Designing a minibinder against an actinomycete alpha/beta hydrolase

The starting design is a 78-residue minibinder that lays two helices and two strands against an alpha/beta hydrolase from Actinomycetes. All structures and binding effects described here come from computation, and none has been measured.

Target sequence: MAVESEGFETAVEFPGGRVENPVEIPKDQLGKAAEARLGDARFVLDELGRRGWNLDKVGMFGHSFGGFTAAEAMLDDQRIDAGMNMDGHLFTDLGEVAERGLDRPVFLYGRQEVKPGKTVEHSPFTDYDPTWGLFWKHQKGPKQSAVL

Starting binder: QDVAELLEELYELAEEVAEEEDEDDEDSEEKFEKIAKIAAQIFGLFDGDVDDFVFVFVSPPSIRPAPPDDFKIMAFSN

Folding the sequences together gives this model.
């Protein structure tokens, strides 16, 4: 059953403009988005618990910024038992998950990007996104990564 | 089923959800359900028993800049 209620959507406004690359968003606006998303994740779990859902086993996952949110939320919310981050940069200036690692399973799944002269993989084993390698180094719990 | 094949399907669905202009169509709910099923298969590779898991998908912002109403969190229980 999918649950989508008024309490699960946040009224957080961002300045206009097309967002095609996370590094193009001013950091203070991205920081507000990160705080809002983390608050939303906690609120959803609080609300599901209030509605009587069994939260003994919770898997949280997301794509891009949602993937960062899923992993970062695990740091301070022990109700989240496993995480999956699809292609999300693990912003070290907005969060701590890459520098601290986690004690529960986390999956990092990235995509290949073709650049002049080579194919670049979003994985913890390349320098395409150093935050994934940093996370991999500090992750204490089970971990898996794959590239599409 | 190969993990790479599962991930490819999951990525395509996640991108479709993030790029949709009309969030109230019923096809979006079907896509979220498929996302949850594939995620359960992937999580099952680690845990083996996901029948009682609650899955929470955190949607990214739309690649077309939009107000926060493009941000959705969907929760699924089997």
């Amino acid at each position: 059953m999918a649950v989508e209620s008024e309490g699960f959507e946040t009224a957080v406004e961002f300045p206009g403009g097309r967002v095609e690359n996370p590094v193009e968003i001013p950091k203070d606006q991205l920081g507000k988005a990160a705080e809002a998303r983390l608050g939303d994740a906690r609120f959803v779990l609080d609300e599901l618990g209030r509605r009587g859902w069994n939260l003994d086993k919770v898997g949280m996952f997301g794509h891009s910024f949602g993937g960062f949110t899923a992993a970062e939320a695990m740091l301070d919310d022990q109700r989240i038992d496993a995480g999956m981050n699809m292609d999300g940069h693990l912003f070290t200036d907005l969060g701590e998950v890459a520098e601290r690692g986690l004690d529960r399973p986390v999956f990092l799944y990235g995509r290949q990007e073709v650049k002049p002269g080579k194919t670049v993989e979003h994985s913890p084993f390349t320098d395409y996104d150093p935050t994934w390698g940093l996370f991999w180094k500090h992750q204490k719990g089970p971990k898996q990564s794959a590239v599409l | 089923q190969d993990v790479a094949e599962l991930l490819e399907e999951l990525y395509e669905l996640a991108e479709e959800v993030a790029e949709e202009e009309d969030e109230d169509d019923e096809d979006s709910e079907e896509k979220f359900e498929k996302i949850a099923k594939i995620a359960a298969q992937i999580f099952g590779l680690f845990d083996g028993d996901v029948d009682d898991f609650v899955f929470v998908f955190v949607s990214p912002p739309s690649i077309r800049p939009a107000p926060p109403d493009d941000f959705k969190i969907m929760a699924f229980s089997n």

The binder's first strand, around Val54 and Val56, pairs backbone to backbone with the target strand running from Lys57 to Phe61. Its first helix sets Tyr11 among target His63, Met86, Asp87 and Arg111, while its second covers target Phe61, Met84 and Phe107. Across the sheet, its second strand lies against target Val44, Leu48 and Trp53. Each step makes a few swaps in the binder and is compared with the current lead, initially this design.

Step 1 is P68W + I73F, and predicted recognition of the target equals that of the current lead. Trp68 reaches target Leu30 and Ala33 from a previously unengaged loop position. Phe73 keeps the isoleucine's contacts with target Asp40 and Val44 and adds Phe14 and Ala41. The pose shifts, so the extra bulk may be rearranging the fit without tightening it. Neither swap is kept.

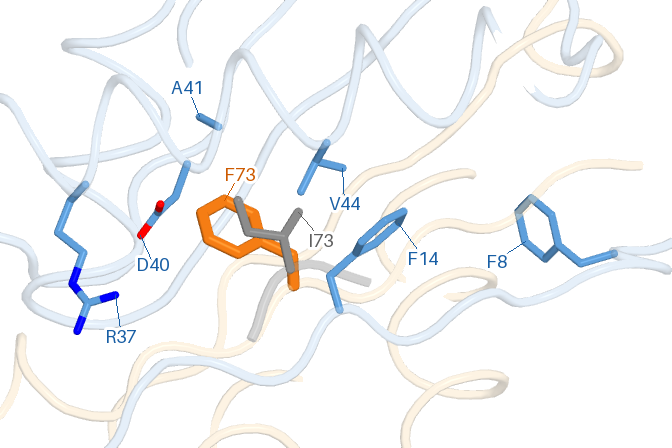
I73F near target Phe14, Asp40, Ala41 and Val44, with the old side chain gray, the new one orange and target residues blue. These views use one predicted model apiece and draw its polar contacts as dashes; the text follows the consensus of the predictions, so the two can differ.

With A39N + S59T in step 2, predicted binding weakens. The variant has no reliable pose, so its contacts cannot be read. Binder Ala39 had rested on target Phe61, while Ser59 only grazed target Arg37. A larger, polar amide against an aromatic ring is a plausible cause, though the swaps are not separated. Both are dropped.

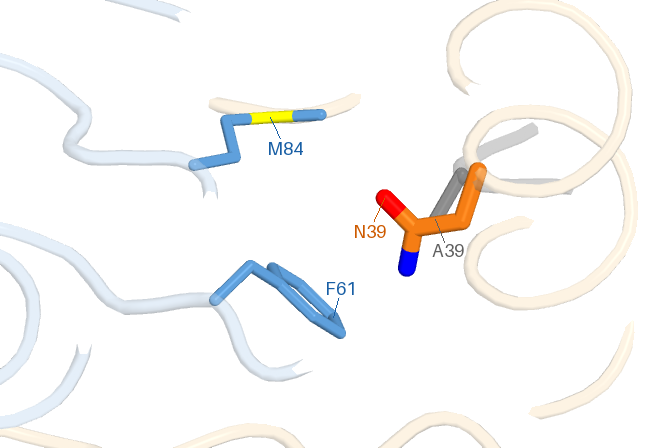
A39N with target Phe61 and Met84.

The way I see it, step 3, F57M + P65A, is a non-event for predicted binding. Met57 still meets target Phe61 but loses the ring's contact with Gly62, and binder position 65 stays unengaged. The pose moves, bringing binder Glu15 onto target His63 and taking binder Pro61 off target Phe65. A flexible hydrophobic side chain seems adequate at 57, but the lead stands.

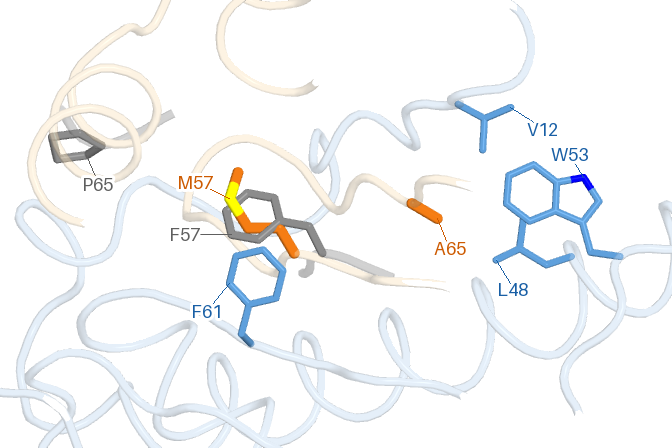
F57M and P65A with target Val12, Leu48, Trp53 and Phe61, the old binder laid onto the new pose.

In step 4, the binder carrying A18E + I42V shows a predicted gain in affinity. Ala18 had no lasting contact, whereas the longer Glu18 reaches target His63 and hydrogen bonds to it. Val42 stays on target Met84 and Tyr109 but gives up Phe107, and binder Phe46 leaves target Pro142. Pairing a carboxylate with the histidine is the likelier source of the gain, though it is not tested alone. This variant becomes the current lead.

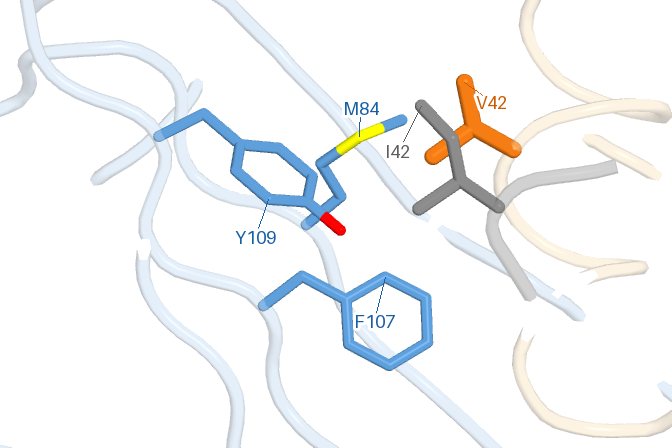
I42V with target Met84, Phe107 and Tyr109.

Step 5 puts E29Q + E33L + I63T on the binder, and computed affinity matches the current lead. None of these positions had a stable contact. Gln29 and Leu33 now brush target Glu13 and Ala11, and Thr63 rests on target Ile25. Meanwhile binder Glu23 approaches the like-charged target Glu13, and binder Ala14 and Phe43 lose target His63 and Gly59, respectively. Small gains and losses may cancel, and the swaps are set aside.

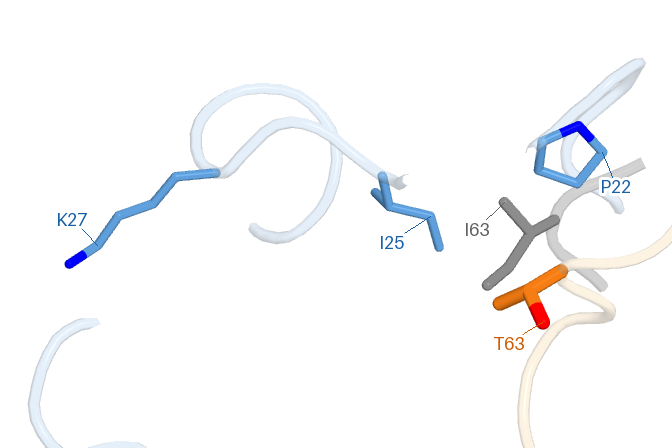
I63T with target Pro22, Ile25 and Lys27.

In step 6, the K31I + F55Y variant is predicted to recognize the target less well than the current lead. Binder position 31 makes no sustained contact either way. Phe55 had lain against target Gly59, but Tyr55 only skims Gly59 and Phe61. Its hydroxyl may fit poorly in this nonpolar spot, and new binder loop contacts with target Arg18 and Ile25 do not compensate. The pair is discarded.

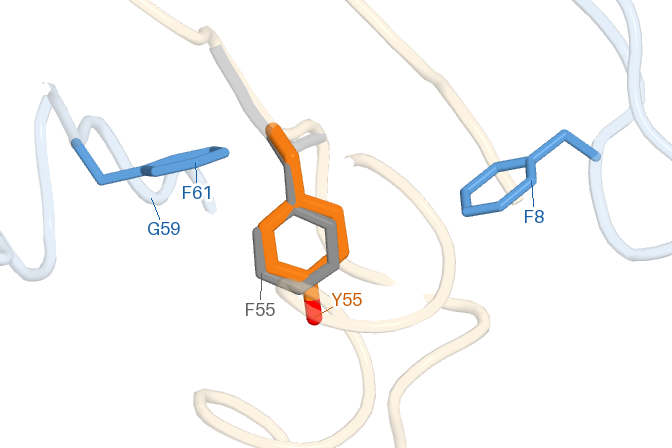
F55Y with target Phe8, Gly59 and Phe61.

With I63L + A75V in step 7, modelled binding holds steady. Leu63 finds target Asn21 and Ile25, which the isoleucine did not hold. Val75 preserves the alanine's backbone hydrogen bond to target Val12 and its packing against Leu48 and Trp53, and adds Phe14. There appears to be room for a small branched side chain, without a clear reward. The lead is unchanged.

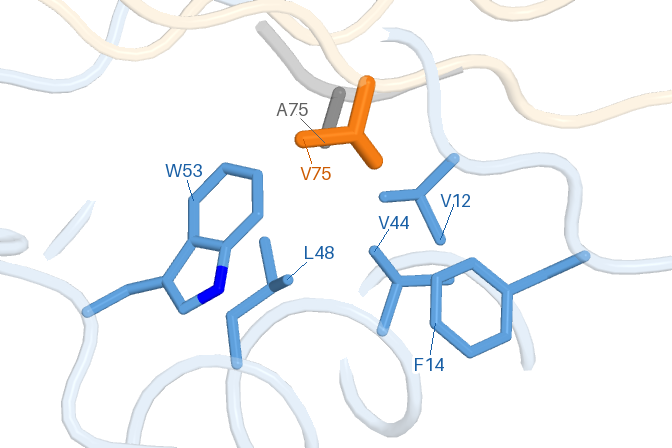
A75V with target Val12, Phe14, Val44, Leu48 and Trp53.

I read step 8, K37I + P68K, as making no difference to predicted binding. Ile37 settles onto target Phe8, which the lysine hardly reached, and Lys68 is as detached as the proline was. A hydrophobic group suits the phenylalanine, but this contact may be too peripheral to matter. Neither swap carries forward.

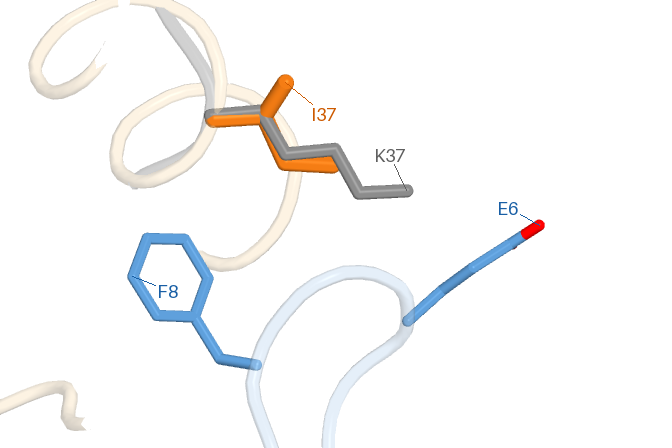
K37I with target Glu6 and Phe8.

In step 9, the binder carrying Y11R + F53D + P68L shows no change in predicted affinity. Arg11 gives up the tyrosine's packing and its hydrogen bond to target Asp87, and sits near the like-charged target Arg111. Asp53 retains target Lys57 but loses Val58 and Gly59, while Leu68 picks up target Arg18 and Glu20. The contacts look poorer overall and do not explain the even result. The lead stays.

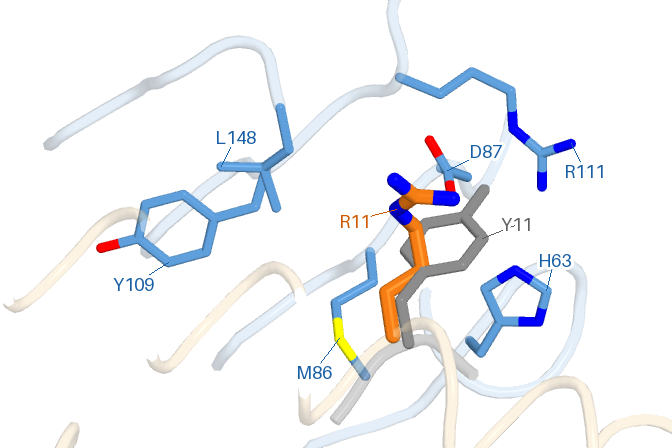
Y11R with target His63, Met86, Asp87, Tyr109, Arg111 and Leu148.

Step 10 places E18Y + E33Y + A75V on the binder, and predicted affinity falls below the current lead's. Tyr18 loses the glutamate's hydrogen bond and only grazes target His63, while Tyr33 just reaches target Phe8. Val75 makes the same contacts as in step 7, where it was tolerated. That points toward the tyrosines, most plausibly the loss of Glu18. All three are dropped.

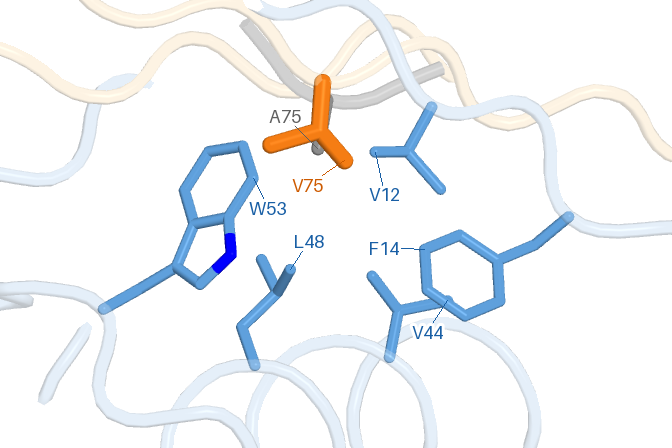
A75V with target Val12, Phe14, Val44, Leu48 and Trp53.

In step 11, the V54A + V56Y variant has far poorer predicted recognition than the current lead. No trustworthy pose emerges. The binder's valines had paired with the backbone of target Lys57, Gly59 and Phe61, with Val54 against target Trp53 and Leu55, and Val56 against Met60. Valine favors strands, and shrinking one while greatly enlarging the other probably disrupts this close fit. Both valines stay.

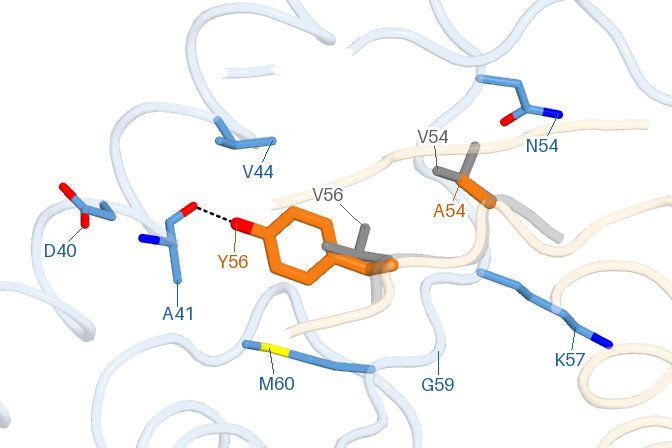
V54A and V56Y with target Val44, Lys57, Gly59 and Met60.

With F46W + F53D in step 12, predicted binding is unchanged. Trp46 keeps target Phe107 and trades Gln144 for Pro105 and Pro142, suggesting space for either ring. Asp53 again touches only target Lys57, whose opposite charge might offset the lost aromatic packing. The current lead is retained.

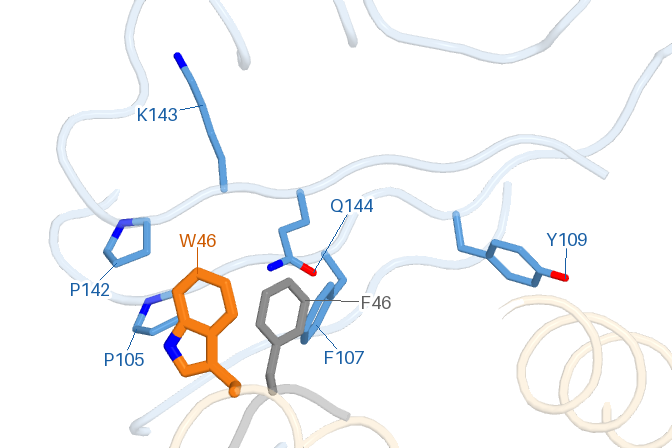
F46W with target Pro105, Phe107, Pro142 and Gln144.

As I see it, step 13, F53Y + S77R, is a gain for predicted binding. Tyr53 covers target Lys57, Val58 and Gly59 just as the phenylalanine did. Arg77 stays on target Trp53 but loses the serine's backbone hydrogen bond to Thr10, and binder Ala40 gains target Phe8. Arginine can lie favorably across a tryptophan ring, though the contacts do not clearly account for the improvement. Both swaps enter the current lead.

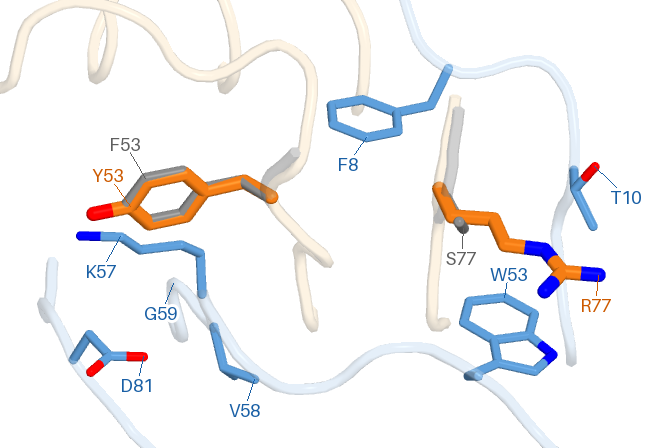
F53Y and S77R with target Thr10, Trp53, Lys57, Val58 and Gly59.

In step 14, the binder carrying A39E + P61V shows a large predicted loss of affinity. Glu39 presses against target Phe61 and Met84, while binder Phe43 loses that same Phe61. Val61 adds target Ala33 and Arg37 to the proline's contact with Phe65, but binder Pro60 leaves Phe65. Together with step 2, this suggests that larger polar groups suit position 39 badly, although the loop swap may contribute. Neither is kept.

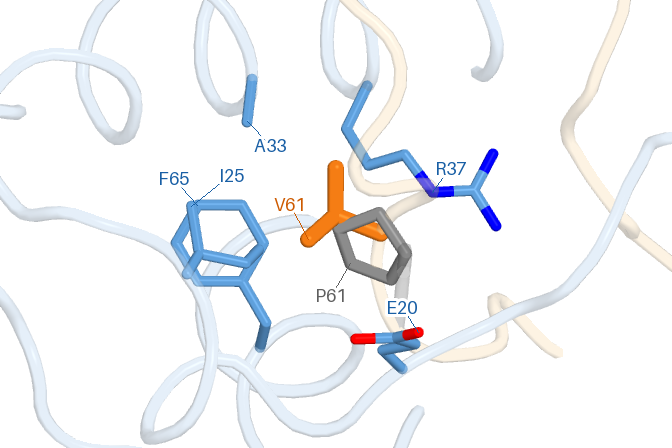
P61V with target Ala33, Arg37 and Phe65.

Step 15 brings A14V + P60G + F71Y to the binder, and computed affinity rises above the current lead's. Val14 extends from target His63 to Met86. Gly60 exchanges the proline's packing on target Ser64 and Phe65 for glancing contacts. Tyr71 stays on target Arg37 and leaves Gly16, gaining hydrogen bonds to Asp40 and the Ala36 backbone. The hydroxyl and the fuller packing at 14 could both help, despite some lost contacts along the binder's second strand. All three carry forward.

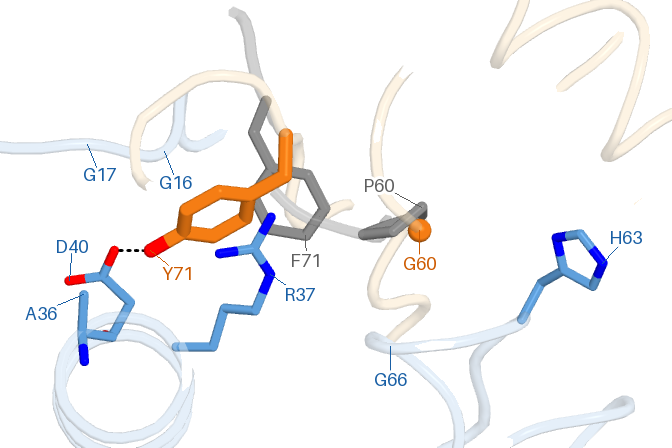
F71Y and P60G with target Gly16, Ala36, Arg37, Asp40, His63 and Gly66.

In step 16, the Y11L + E23V + A75P variant is predicted to recognize the target more poorly than the current lead. Leu11 retains much of the tyrosine's packing but loses its hydrogen bonds to the backbone of target Asp87 and Tyr109. Val23 brushes target Phe14, and Pro75 keeps target Trp53 but loses Leu48. The pose shifts, and binder Ile73 and Arg77 lose target Asp40 and Trp53, respectively. Proline lacks a backbone NH and may distort this strand. The variant is set aside.

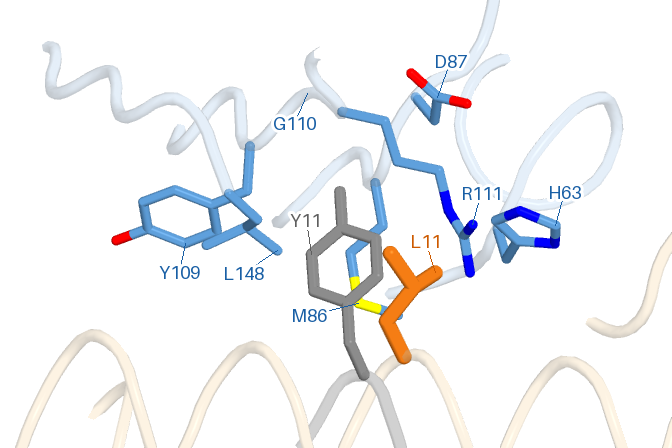
Y11L with target His63, Met86, Asp87, Tyr109, Arg111 and Leu148.

With Y11L + E15M + E23V in step 17, predicted binding holds level. Leu11 again forfeits the hydrogen bonds, and Val23 has no lasting contact. Met15 trades a salt bridge to target Arg111 for packing on His63. Two swaps are shared with step 16, making Pro75 the likelier cause of that loss, unless Met15 compensates here. The lead is unaltered.

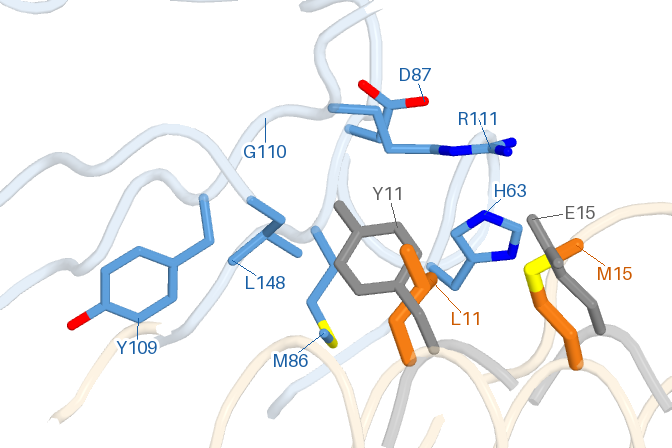
Y11L and E15M with target His63, Met86, Asp87 and Arg111.

To my eye, step 18, E12R + A75L, is a loss for predicted binding. Position 12 barely reaches target Arg111 either way, though its charge now matches that residue's. Leu75 keeps target Leu48 but trades Trp53 for Val44, and binder Val58 loses target Met60. Leucine may be too long here, and a new salt bridge from binder Asp47 to target Lys57 does not rescue the variant. Both swaps are dropped.

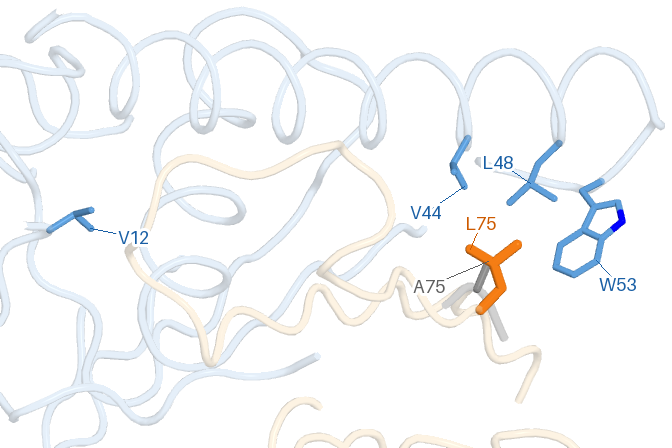
A75L with target Val12, Val44, Leu48 and Trp53.

In step 19, the binder carrying A4E + D69F shows the same predicted affinity as the current lead. Glu4 rests on target Leu148, which the alanine only skimmed. Phe69 gives up the aspartate's contact with target Gly17 for a faint one with Arg37. Both changes seem marginal to the interface, and neither is adopted.

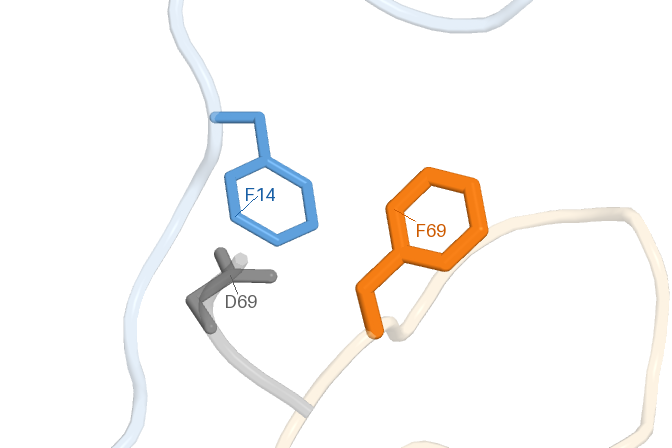
D69F with target Phe14, the old binder laid onto the new pose.

The best design overall is the lead from step 15, carrying A14V + A18E + I42V + F53Y + P60G + F71Y + S77R. It is predicted to bind far better than the start, with a confidently modelled interface.

Final binder: QDVAELLEELYELVEEVEEEEDEDDEDSEEKFEKIAKIAAQVFGLFDGDVDDYVFVFVSGPSIRPAPPDDYKIMAFRN

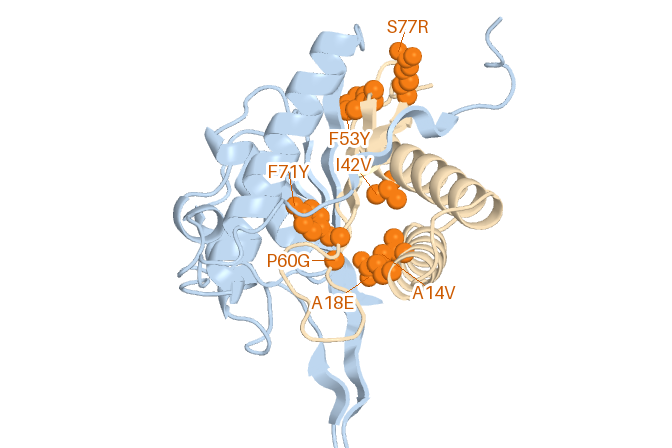
The whole final complex, with the target pale blue, the binder pale orange and side chains that differ from the start as orange spheres.

The predictions favor an intact strand pairing with target Lys57 through Phe61, using valine at binder positions 54 and 56 and phenylalanine at 55. Around it they favor nonpolar cover for target Phe61, Met84 and Phe107, supplied by a small Ala39 alongside Val42, Phe43 and an aromatic residue at 46. Binder Leu7, Leu10, Phe43 and Val58 pack into the interface but were never varied.

Polar groups are favored where they find a partner: binder Glu18 with target His63, and binder Tyr71 with target Asp40 and the Ala36 backbone. Val14, Tyr53 and Arg77 also belong to improved variants, though no swap was tested alone. Binder Tyr11 is well connected but appears replaceable. Against target Leu48 and Trp53, position 75 seems to need a small residue, alanine or valine.

The predictions argue against larger polar residues at binder position 39, resizing the valines at 54 and 56 together, and proline or leucine at 75. Tyrosine at 18 or 55 is also suspect, and extra hydrophobic contact at outlying positions such as 37, 63 and 68 brings no predicted gain in the combinations tried.